# Fitting a nanobody to the strand face of a cupin

The target, a cupin from Alphaproteobacteria, poses a problem of mixed chemistry. At the binding site, its strands display isoleucine, valine and methionine side chains, bordered by polar and charged groups. A binder has to cover the greasy patch while leaving those polar groups either a hydrogen-bonding partner or access to water.

Target sequence: MTVFNYDSEQGHGVAISSPNIKGHIVVLPEKGDATDWHKYGAGETYVVTAMTRFPFRREVRREDGTVEVEEYDLAAGSTIKRSGPFEHRVINLSDETVVFGKRS

Starting nanobody, 120 residues: QVQLQESGGGLVQPGGSLRLSCAASGFTFSDYAMYWVRQAPEKGLEWVSTILPDGKFKYYKDSVKGRFTVSRDNAKNTLYLQMNSLKPEDAAQYYCAALYLSDYETINYRGQGTQVTVSS

Here is the predicted structure of the unmutated complex.
């Protein structure tokens, strides 16, 4: 089991992996906690399954440095799939801990 | 086939305790993150607790912290939720769920649920 702490400027979020999990379990404990920025290549698949209710902001960074903002509110148990290319981060908008699985 | 079977629900008085169990079969239990969700009448599905595959990382909804304890026994393929100091707002149908992530798929299973009723 490996715990990766996101950048402290992003708050207290963590990503957790193990030899038996090909993706990550992400925990964003508090409102405003965010993942690190992550770049996905063309054809790379990004899949998220909400384990909690998951109201979040997605920030998508362009090559010219502009940031586009999307907001979502996933019910627990729901799944989103996206294909690259993009660079993004995800920010917890909930007053509660958010937990989700992601893979690519 | 895959099964998640919850048990241990029932009627308790406020302040009482219950221990929920979730028996799993048909998949490699130790590879899955496990979680509990609940649903009260006329409410959406509400997350309660998550436990990671090795049982070392546990997370709780704020309103249940200190009262509920999630655990798992990977040798018995069983997930548990110890619920202490139960309140009327904890009354709900409780479901266990299993999440697996691989290169090829994401798998998210949910059981049929067990009812918890809290009344004086």
């Amino acid at each position: 089991m490996t715990v990766f702490n996101y950048d402290s400027e992003q708050g207290h979020g963590v990503a957790i992996s193990s030899p038996n999990i090909k993706g990550h379990i992400v925990v964003l404990p508090e409102k405003g906690d965010a993942t690190d920025w992550h770049k996905y290549g063309a054809g790379e698949t990004y899949v998220v399954t909400a384990m909690t209710r998951f109201p979040f902001r997605r920030e998508v960074r362009r090559e010219d440095g502009t940031v586009e903002v999307e907001e979502y509110d996933l019910a627990a148990g729901s799944t989103i799939k996206r294909s690259g290319p993009f660079e993004h981060r995800v920010i917890n908008l909930s007053d509660e801990t958010v937990v989700f699985g992601k893979r690519s | 086939q895959v099964q998640l079977q919850e048990s241990g629900g029932g009627l308790v008085q406020p302040g009482g305790s219950l221990r929920l169990s979730c028996a799993a079969s048909g998949f490699t239990f130790s590879d899955y993150a496990m979680y509990w969700v609940r649903q009260a009448p006329e409410k959406g599905l509400e997350w309660v607790s998550t436990i990671l595959p090795d049982g070392k990382f546990k997370y709780y909804k704020d309103s249940v912290k200190g009262r509920f304890t999630v655990s798992r026994d990977n040798a018995k393929n069983t997930l548990y939720l110890q619920m202490n100091s139960l309140k009327p707002e904890d009354a709900a149908q409780y479901y266990c769920a299993a999440l697996y992530l691989s290169d090829y798929e994401t798998i998210n299973y949910r059981g049929q649920g067990t009812q918890v009723t809290v009344s004086s």

All structures and outcomes here are computed, and none has been confirmed by experiment. Each variant is built on the best design so far, called the reference, and compared with it. Numbering runs sequentially along each chain and follows no antibody scheme.

## 1. S102L

The S102L binder is predicted to bind more weakly than the reference. In CDR3, S102 rests against target K22 and has a backbone hydrogen bond to target R103. The leucine variant has no reliable modelled pose. A larger, greasy side chain may suit this charged edge poorly, and serine stays.

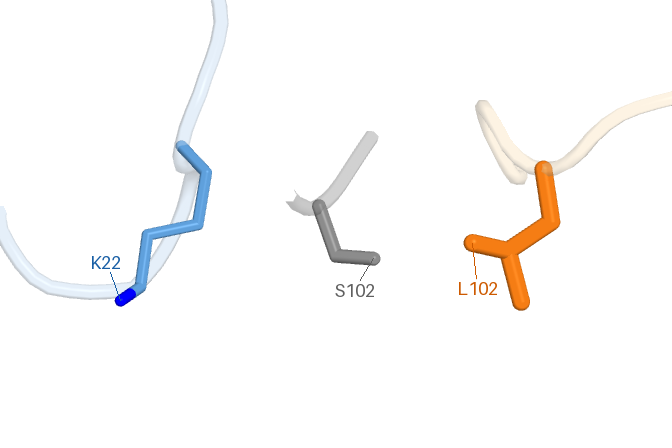
S102L laid onto the earlier design's pose, with the old side chain gray, the new one orange and target K22 blue. Here and below, any dashes link polar atoms that lie close in one sampled model; the text follows the consensus of the predictions, so the two can differ.

## 2. L101F/Y104D

L101F/Y104D makes predicted binding stronger. In CDR3, F101 keeps the leucine's contacts with target I21, G23, G101 and K102 and also reaches R103. Target K22 loses its backbone hydrogen bond with this position and its contact with binder S102.

Binder residue 104 only grazes target R103 before and after, although a negative charge may be welcome near that arginine. Neither mutation can be credited alone, and both enter the reference.

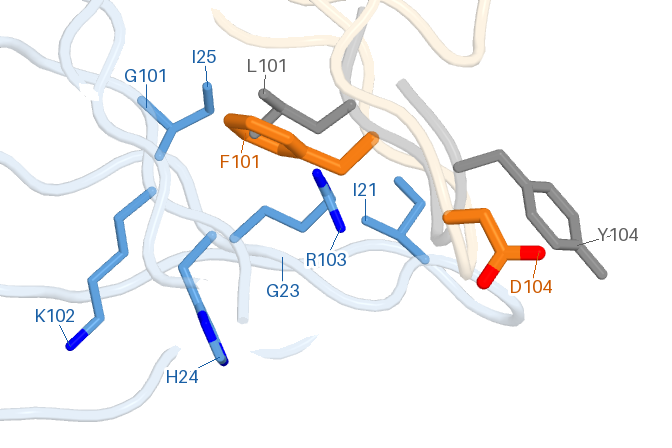
L101F and Y104D, with target residues including I21, G23, K102 and R103.

## 3. T50I/L99F

With T50I/L99F, predicted binding is essentially unaffected. In CDR2, residue 50 trades target M51 for I25. In CDR3, F99 retains target T49 and M51 and adds I25 and G101. Other contacts shift too: binder W47 loses target M51, and binder L52 loses target I25. The extra bulk seems to redistribute packing without improving it, so the reference stands.

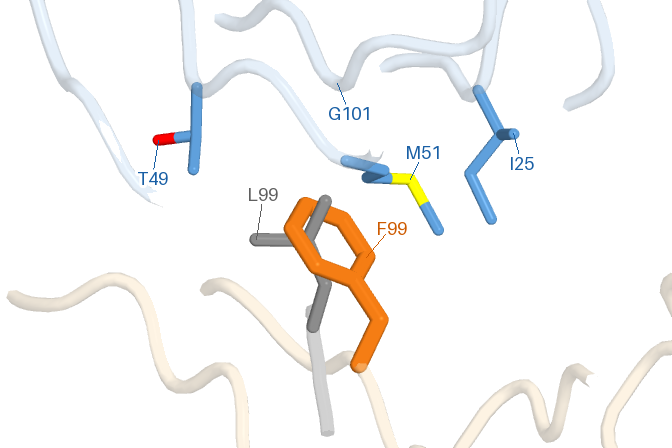
L99F with target I25, T49, M51 and G101.

## 4. Y35W

Carrying Y35W, the binder is expected to bind far worse than the reference. Y35 in CDR1 lies against target M51, a typical pairing of an aromatic ring with methionine. With tryptophan, the binder cannot be placed with confidence. The larger ring may not fit, or the tyrosine hydroxyl may matter. Y35 is kept.

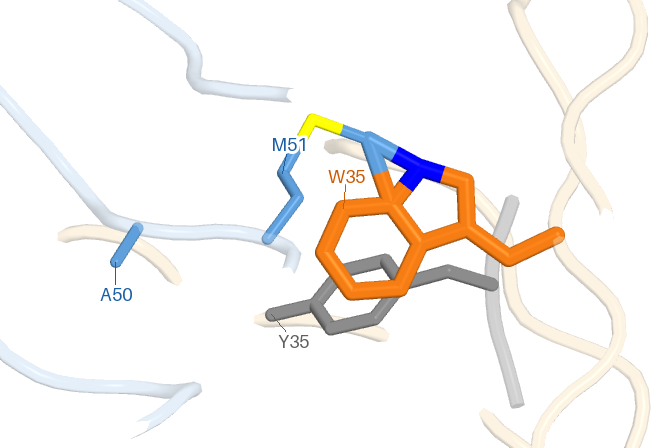
Y35W with target A50 and M51.

## 5. L52I/L99N

Adding L52I/L99N should make binding much weaker. L52 in CDR2 covers target I16 and I25, while L99 in CDR3 covers target T49 and M51. The variant has no dependable pose. Burying a polar amide against methionine is plausibly costly, but isoleucine's different branching could also contribute. Neither is retained.

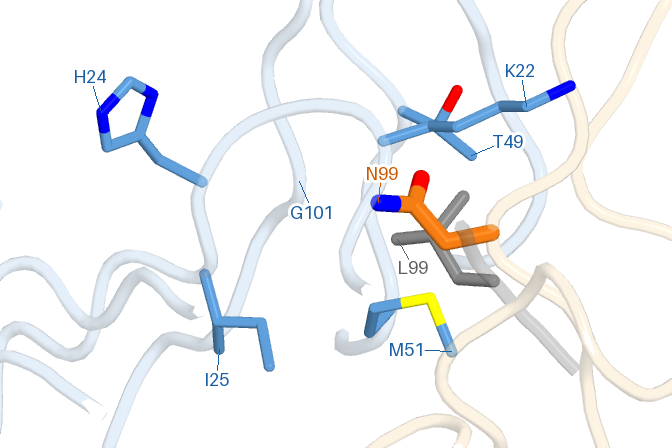
L99N with target residues including I25, T49 and M51.

## 6. F57D/Y100T

Set against the reference, F57D/Y100T is far inferior in predicted binding. F57 in CDR2 contacts target V3, whereas Y100 in CDR3 only brushes target N20. The new arrangement is uncertain. Putting a carboxylate beside a nonpolar strand residue is the likelier problem, though the pair cannot be separated. Both are dropped.

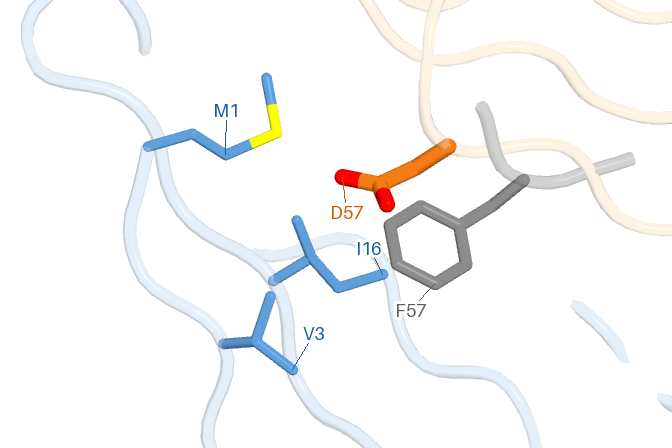
F57D with target M1, V3 and I16.

## 7. P53Y/L99V/N108S

The P53Y/L99V/N108S binder is predicted to bind more strongly than the reference. In CDR2, proline 53 touches only target M1, but tyrosine spreads over M1, S18, I21 and I25. In CDR3, valine 99 keeps target T49 and M51, while serine 108 gives up faint contacts with target T49 and G77.

The ring's wider coverage of nonpolar surface is an attractive explanation, although it is not tested alone. All three mutations carry forward.

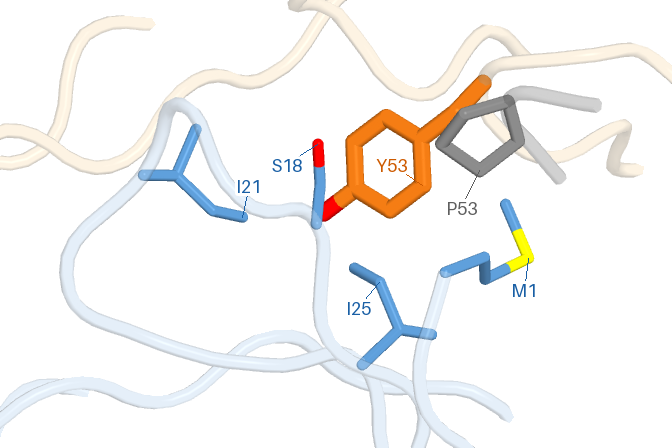
P53Y with target M1, S18, I21 and I25.

## 8. L52F

L52F makes modelled binding weaker. This CDR2 leucine spans target I16 and I25, whereas phenylalanine keeps I25 but leaves I16 for target M51 and V99. Meanwhile, binder Y53, V99 and Y100 lose target I25, T49 and I21, respectively. The ring appears to gain its contacts at its neighbours' expense, and leucine stays.

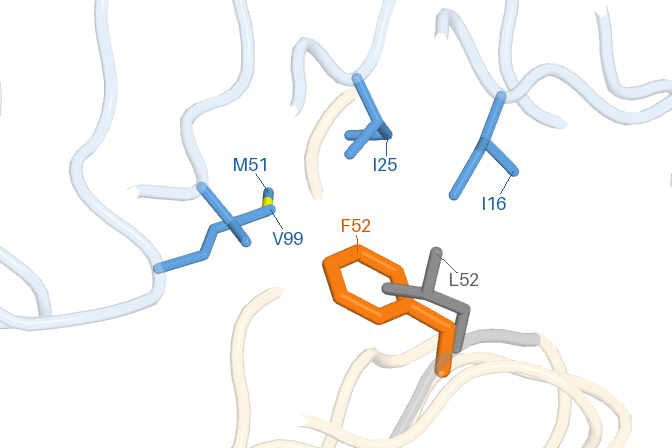
L52F with target I16, I25, M51 and V99.

## 9. D54L/Y100A

With D54L/Y100A, predicted binding suffers badly. D54 in CDR2 sits against target M1, and Y100 in CDR3 now meets target I21. No trustworthy pose emerges. Leucine looks compatible with methionine, but removing the aspartate or the aromatic ring could disturb either loop. The reference is unchanged.

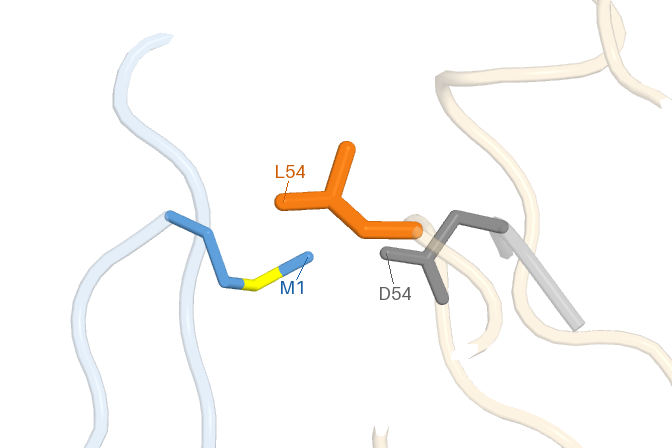
D54L with target M1.

## 10. L52Y/F57L

Carrying L52Y/F57L, the binder is computed to bind far worse than the reference. These CDR2 residues share a patch, with L52 on target I16 and I25 and F57 on target M1, V3 and I16. The variant's placement is unresolved, but the result suggests that the aliphatic and aromatic shapes cannot simply swap places. Neither mutation is kept.

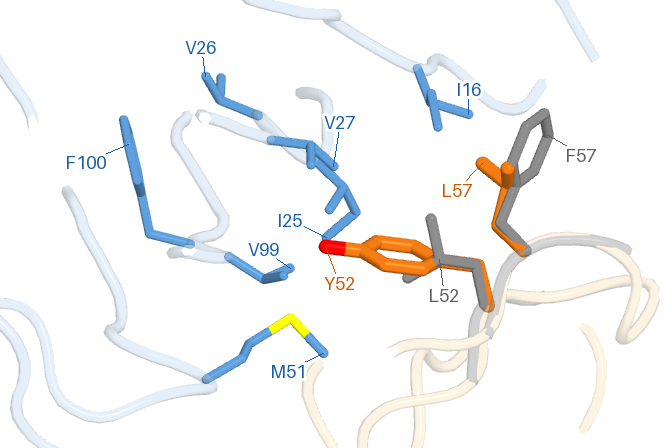
L52Y/F57L laid onto the earlier design's pose, with target residues including I16, I25 and V27.

## 11. S108N

Adding S108N should make binding much tighter. Serine at this CDR3 position has no lasting contact, whereas the restored asparagine rests on target T49 and hydrogen-bonds to the backbone of target G77. Binder D31, W47 and T106 also gain contacts with target I21, V99 and V47, respectively.

Here the gain belongs to a single mutation, probably because the longer amide reaches a partner that serine cannot. Variant 7 may therefore have improved despite N108S. N108 joins the reference.

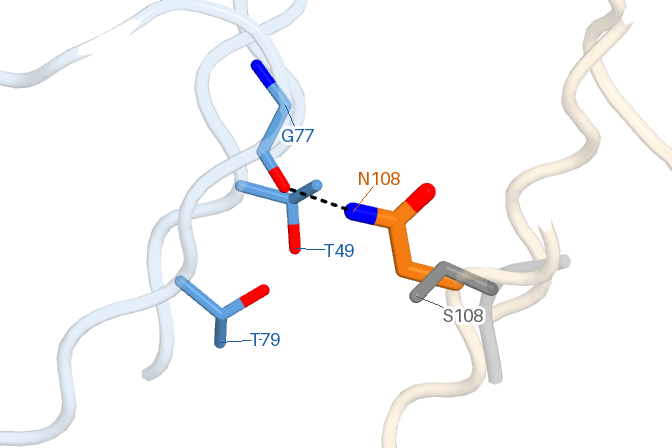
S108N with target T49, G77 and T79.

## 12. D31W/D54Y/Y59M

Compared with the reference, D31W/D54Y/Y59M shows far inferior predicted binding. D31 in CDR1 contacts target I21, while D54 and Y59 in CDR2 contact target M1 and V27. Greasier residues might seem natural beside such partners, yet no convincing complex results, and the contacts do not reveal why. All three are discarded.

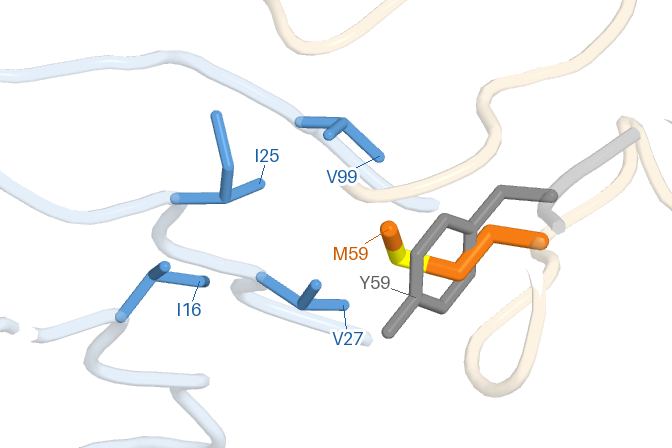
Y59M with target I16, I25, V27 and V99.

## 13. Y53P/F57Y/F101L

The Y53P/F57Y/F101L binder is predicted to bind far more weakly than the reference. It removes the CDR2 ring covering target M1, S18, I21 and I25, adds a hydroxyl near target V3 and I16, and shrinks the CDR3 side chain over target G23 and G101. Without a reliable pose, losing Y53 is only a plausible cause. The reference holds.

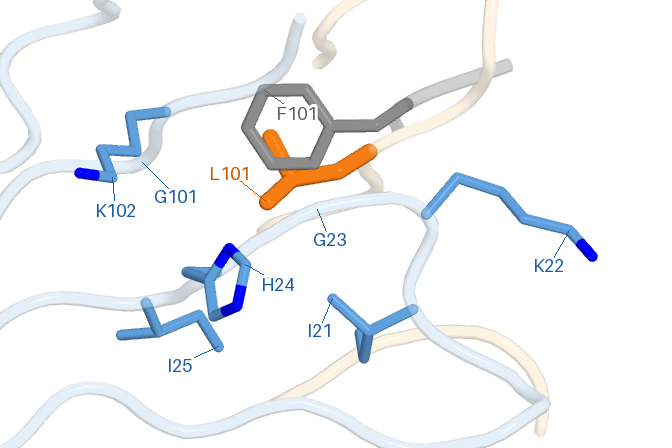
F101L with target residues including I21, G23, G101 and K102.

## 14. A33G/Y53W/Y59V

A33G/Y53W/Y59V makes predicted binding much weaker. In CDR1, glycine 33 loses alanine's contact with target I25 and only skims target M51. In CDR2, W53 keeps the tyrosine's partners and adds target I16 and S17, while residue 59 moves from target V27 to T97.

Binder W47 and T50 gain hydrogen bonds to the backbone of target M51, but binder W47 loses target V99 and binder F57 loses target V3. The new contacts apparently fail to repay the lost nonpolar packing. Nothing carries forward.

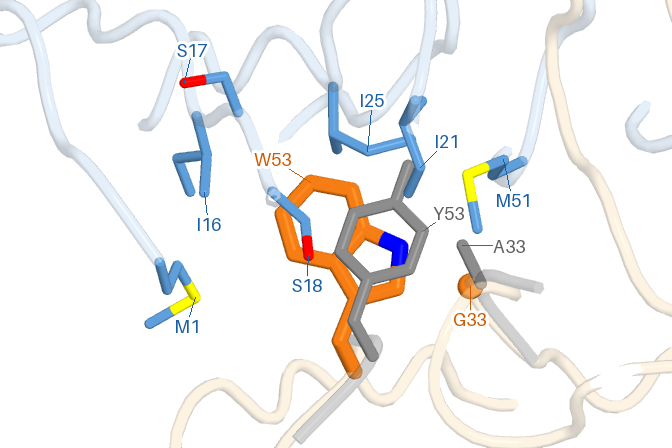
Y53W and A33G, with target residues including I16, S17, I25 and M51.

## 15. Y35N/D103I

With Y35N/D103I, modelled binding suffers severely. The pair removes the CDR1 ring on target M51 and the CDR3 carboxylate that forms a salt bridge with target K22. The pose is too uncertain to show whether residue 103 keeps its backbone hydrogen bond to target R103. Either mutation could be responsible, and both are rejected.

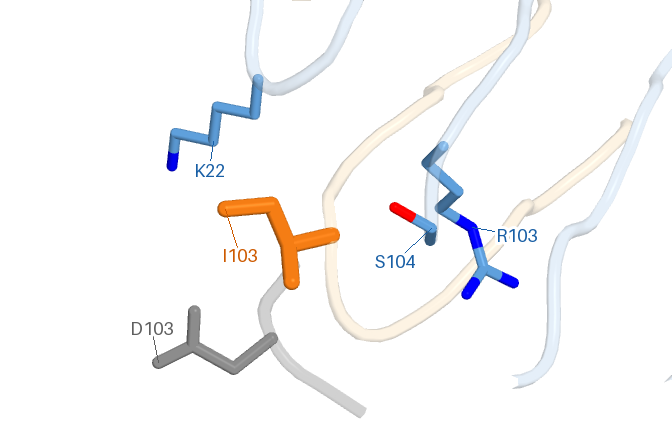
D103I with target K22, R103 and S104.

## 16. Y35T/F101K/S102R

Carrying Y35T/F101K/S102R, the binder is expected to bind far worse than the reference. Aromatic cover disappears from target M51 and from the patch around target G23, and CDR3 gains positive charges near target K22 and R103. Lost packing and repulsion are both reasonable guesses, with no settled pose to distinguish them. The reference stays.

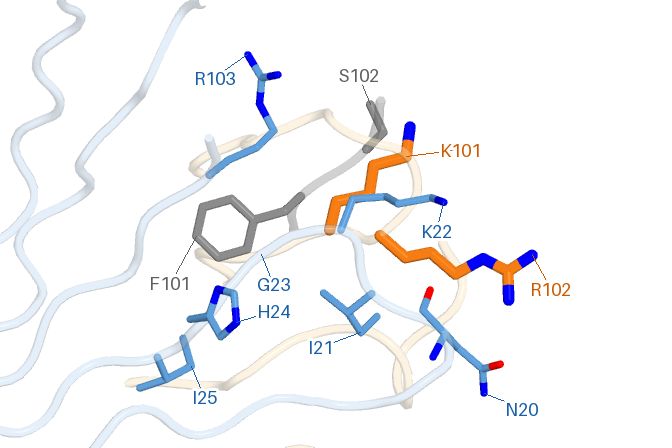
F101K and S102R laid onto the earlier design's pose, with target residues including K22, G23 and R103.

## 17. Y53S/E105D

Adding Y53S/E105D should make binding much weaker. Serine is too short to reproduce the CDR2 tyrosine's reach across target M1, S18, I21 and I25, while E105 in CDR3 has only marginal contact with target R103. That contrast points toward Y53S, though the variant cannot be positioned reliably. Neither is adopted.

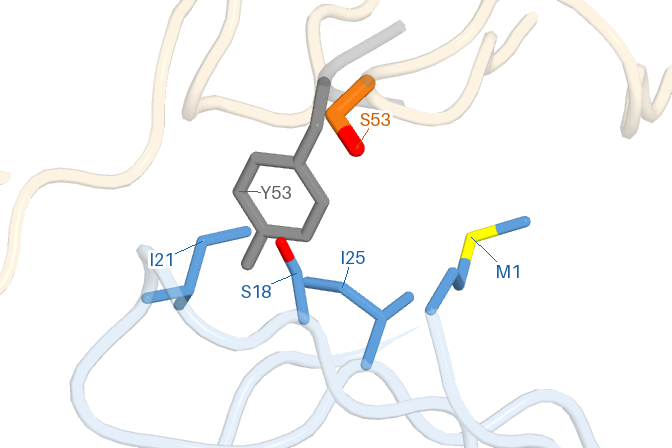
Y53S with target M1, S18, I21 and I25.

## 18. V99L/F101L

Set against the reference, V99L/F101L is superior in predicted binding. Both CDR3 positions return to their starting leucines. L99 touches target T49 and M51, as valine does. L101 keeps target G23 and G101, gives up target I21, K102 and R103, and gains a backbone hydrogen bond to target N20.

Binder D103 loses its salt bridge with target K22, and binder T106 loses target V47, so the contacts do not readily explain the gain. The pair enters the reference.

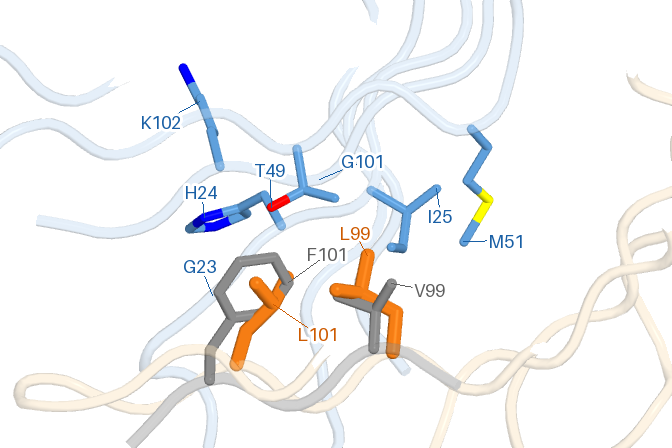
F101L and V99L, with target residues including G23, T49, M51 and G101.

## 19. Y53M/N108Y

The Y53M/N108Y binder is predicted to bind far more weakly than the reference. A flexible chain replaces the CDR2 ring on target M1, S18, P19 and I25, and a bulky ring replaces the CDR3 amide bonded to target G77. No credible pose is found. Either change could be damaging, and neither is kept.

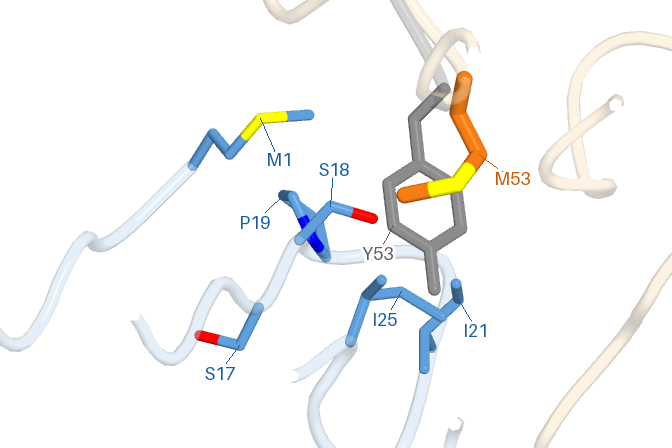
Y53M with target residues including M1, S18, P19 and I25.

## The final design

The best design overall is variant 18: QVQLQESGGGLVQPGGSLRLSCAASGFTFSDYAMYWVRQAPEKGLEWVSTILYDGKFKYYKDSVKGRFTVSRDNAKNTLYLQMNSLKPEDAAQYYCAALYLSDDETINYRGQGTQVTVSS

It has a confidently modelled interface and is predicted to bind far better than the start. Because binder positions 99, 101 and 108 all revert, it differs only by P53Y/Y104D. The tyrosine has the clearer structural role, but neither mutation is tested alone.

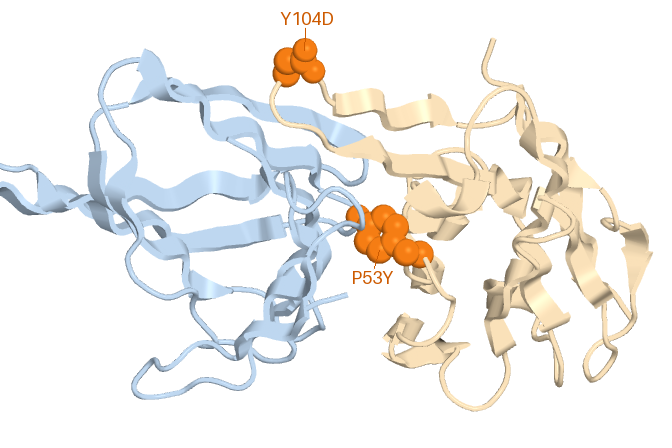
The final complex, with the target pale blue, the binder pale orange and the P53Y and Y104D side chains as orange spheres.

## What this target wants from a binder

The predictions favor closely fitted nonpolar cover. In CDR2, that means leucine at 52 and aromatic rings at 53, 57 and 59, together covering target M1, V3, I16, I25 and V27. Around target M51, they favor binder Y35, framework W47 and a hydrophobic residue at 99, where size seems negotiable. At binder position 101, leucine suffices to cover target G23 and G101.

At the rim, the predictions favor polar partners. The clearest is binder N108, which reaches the backbone of target G77. A small serine at 102 and the acidic stretch from 103 to 105 appear to suit target K22 and R103, with the CDR3 backbone and binder T106 supplying hydrogen bonds to that arginine. Framework K61 pairs with target E96.

Single mutations argue against tryptophan at binder position 35, phenylalanine at 52, leucine at 102 and serine at 108. Combined mutations suggest, less firmly, avoiding replacements of binder Y53, D54 or F57 and positive charge at 101 and 102. Overall, the predictions favor side chains that fit alongside their neighbours over those that merely touch more of the target.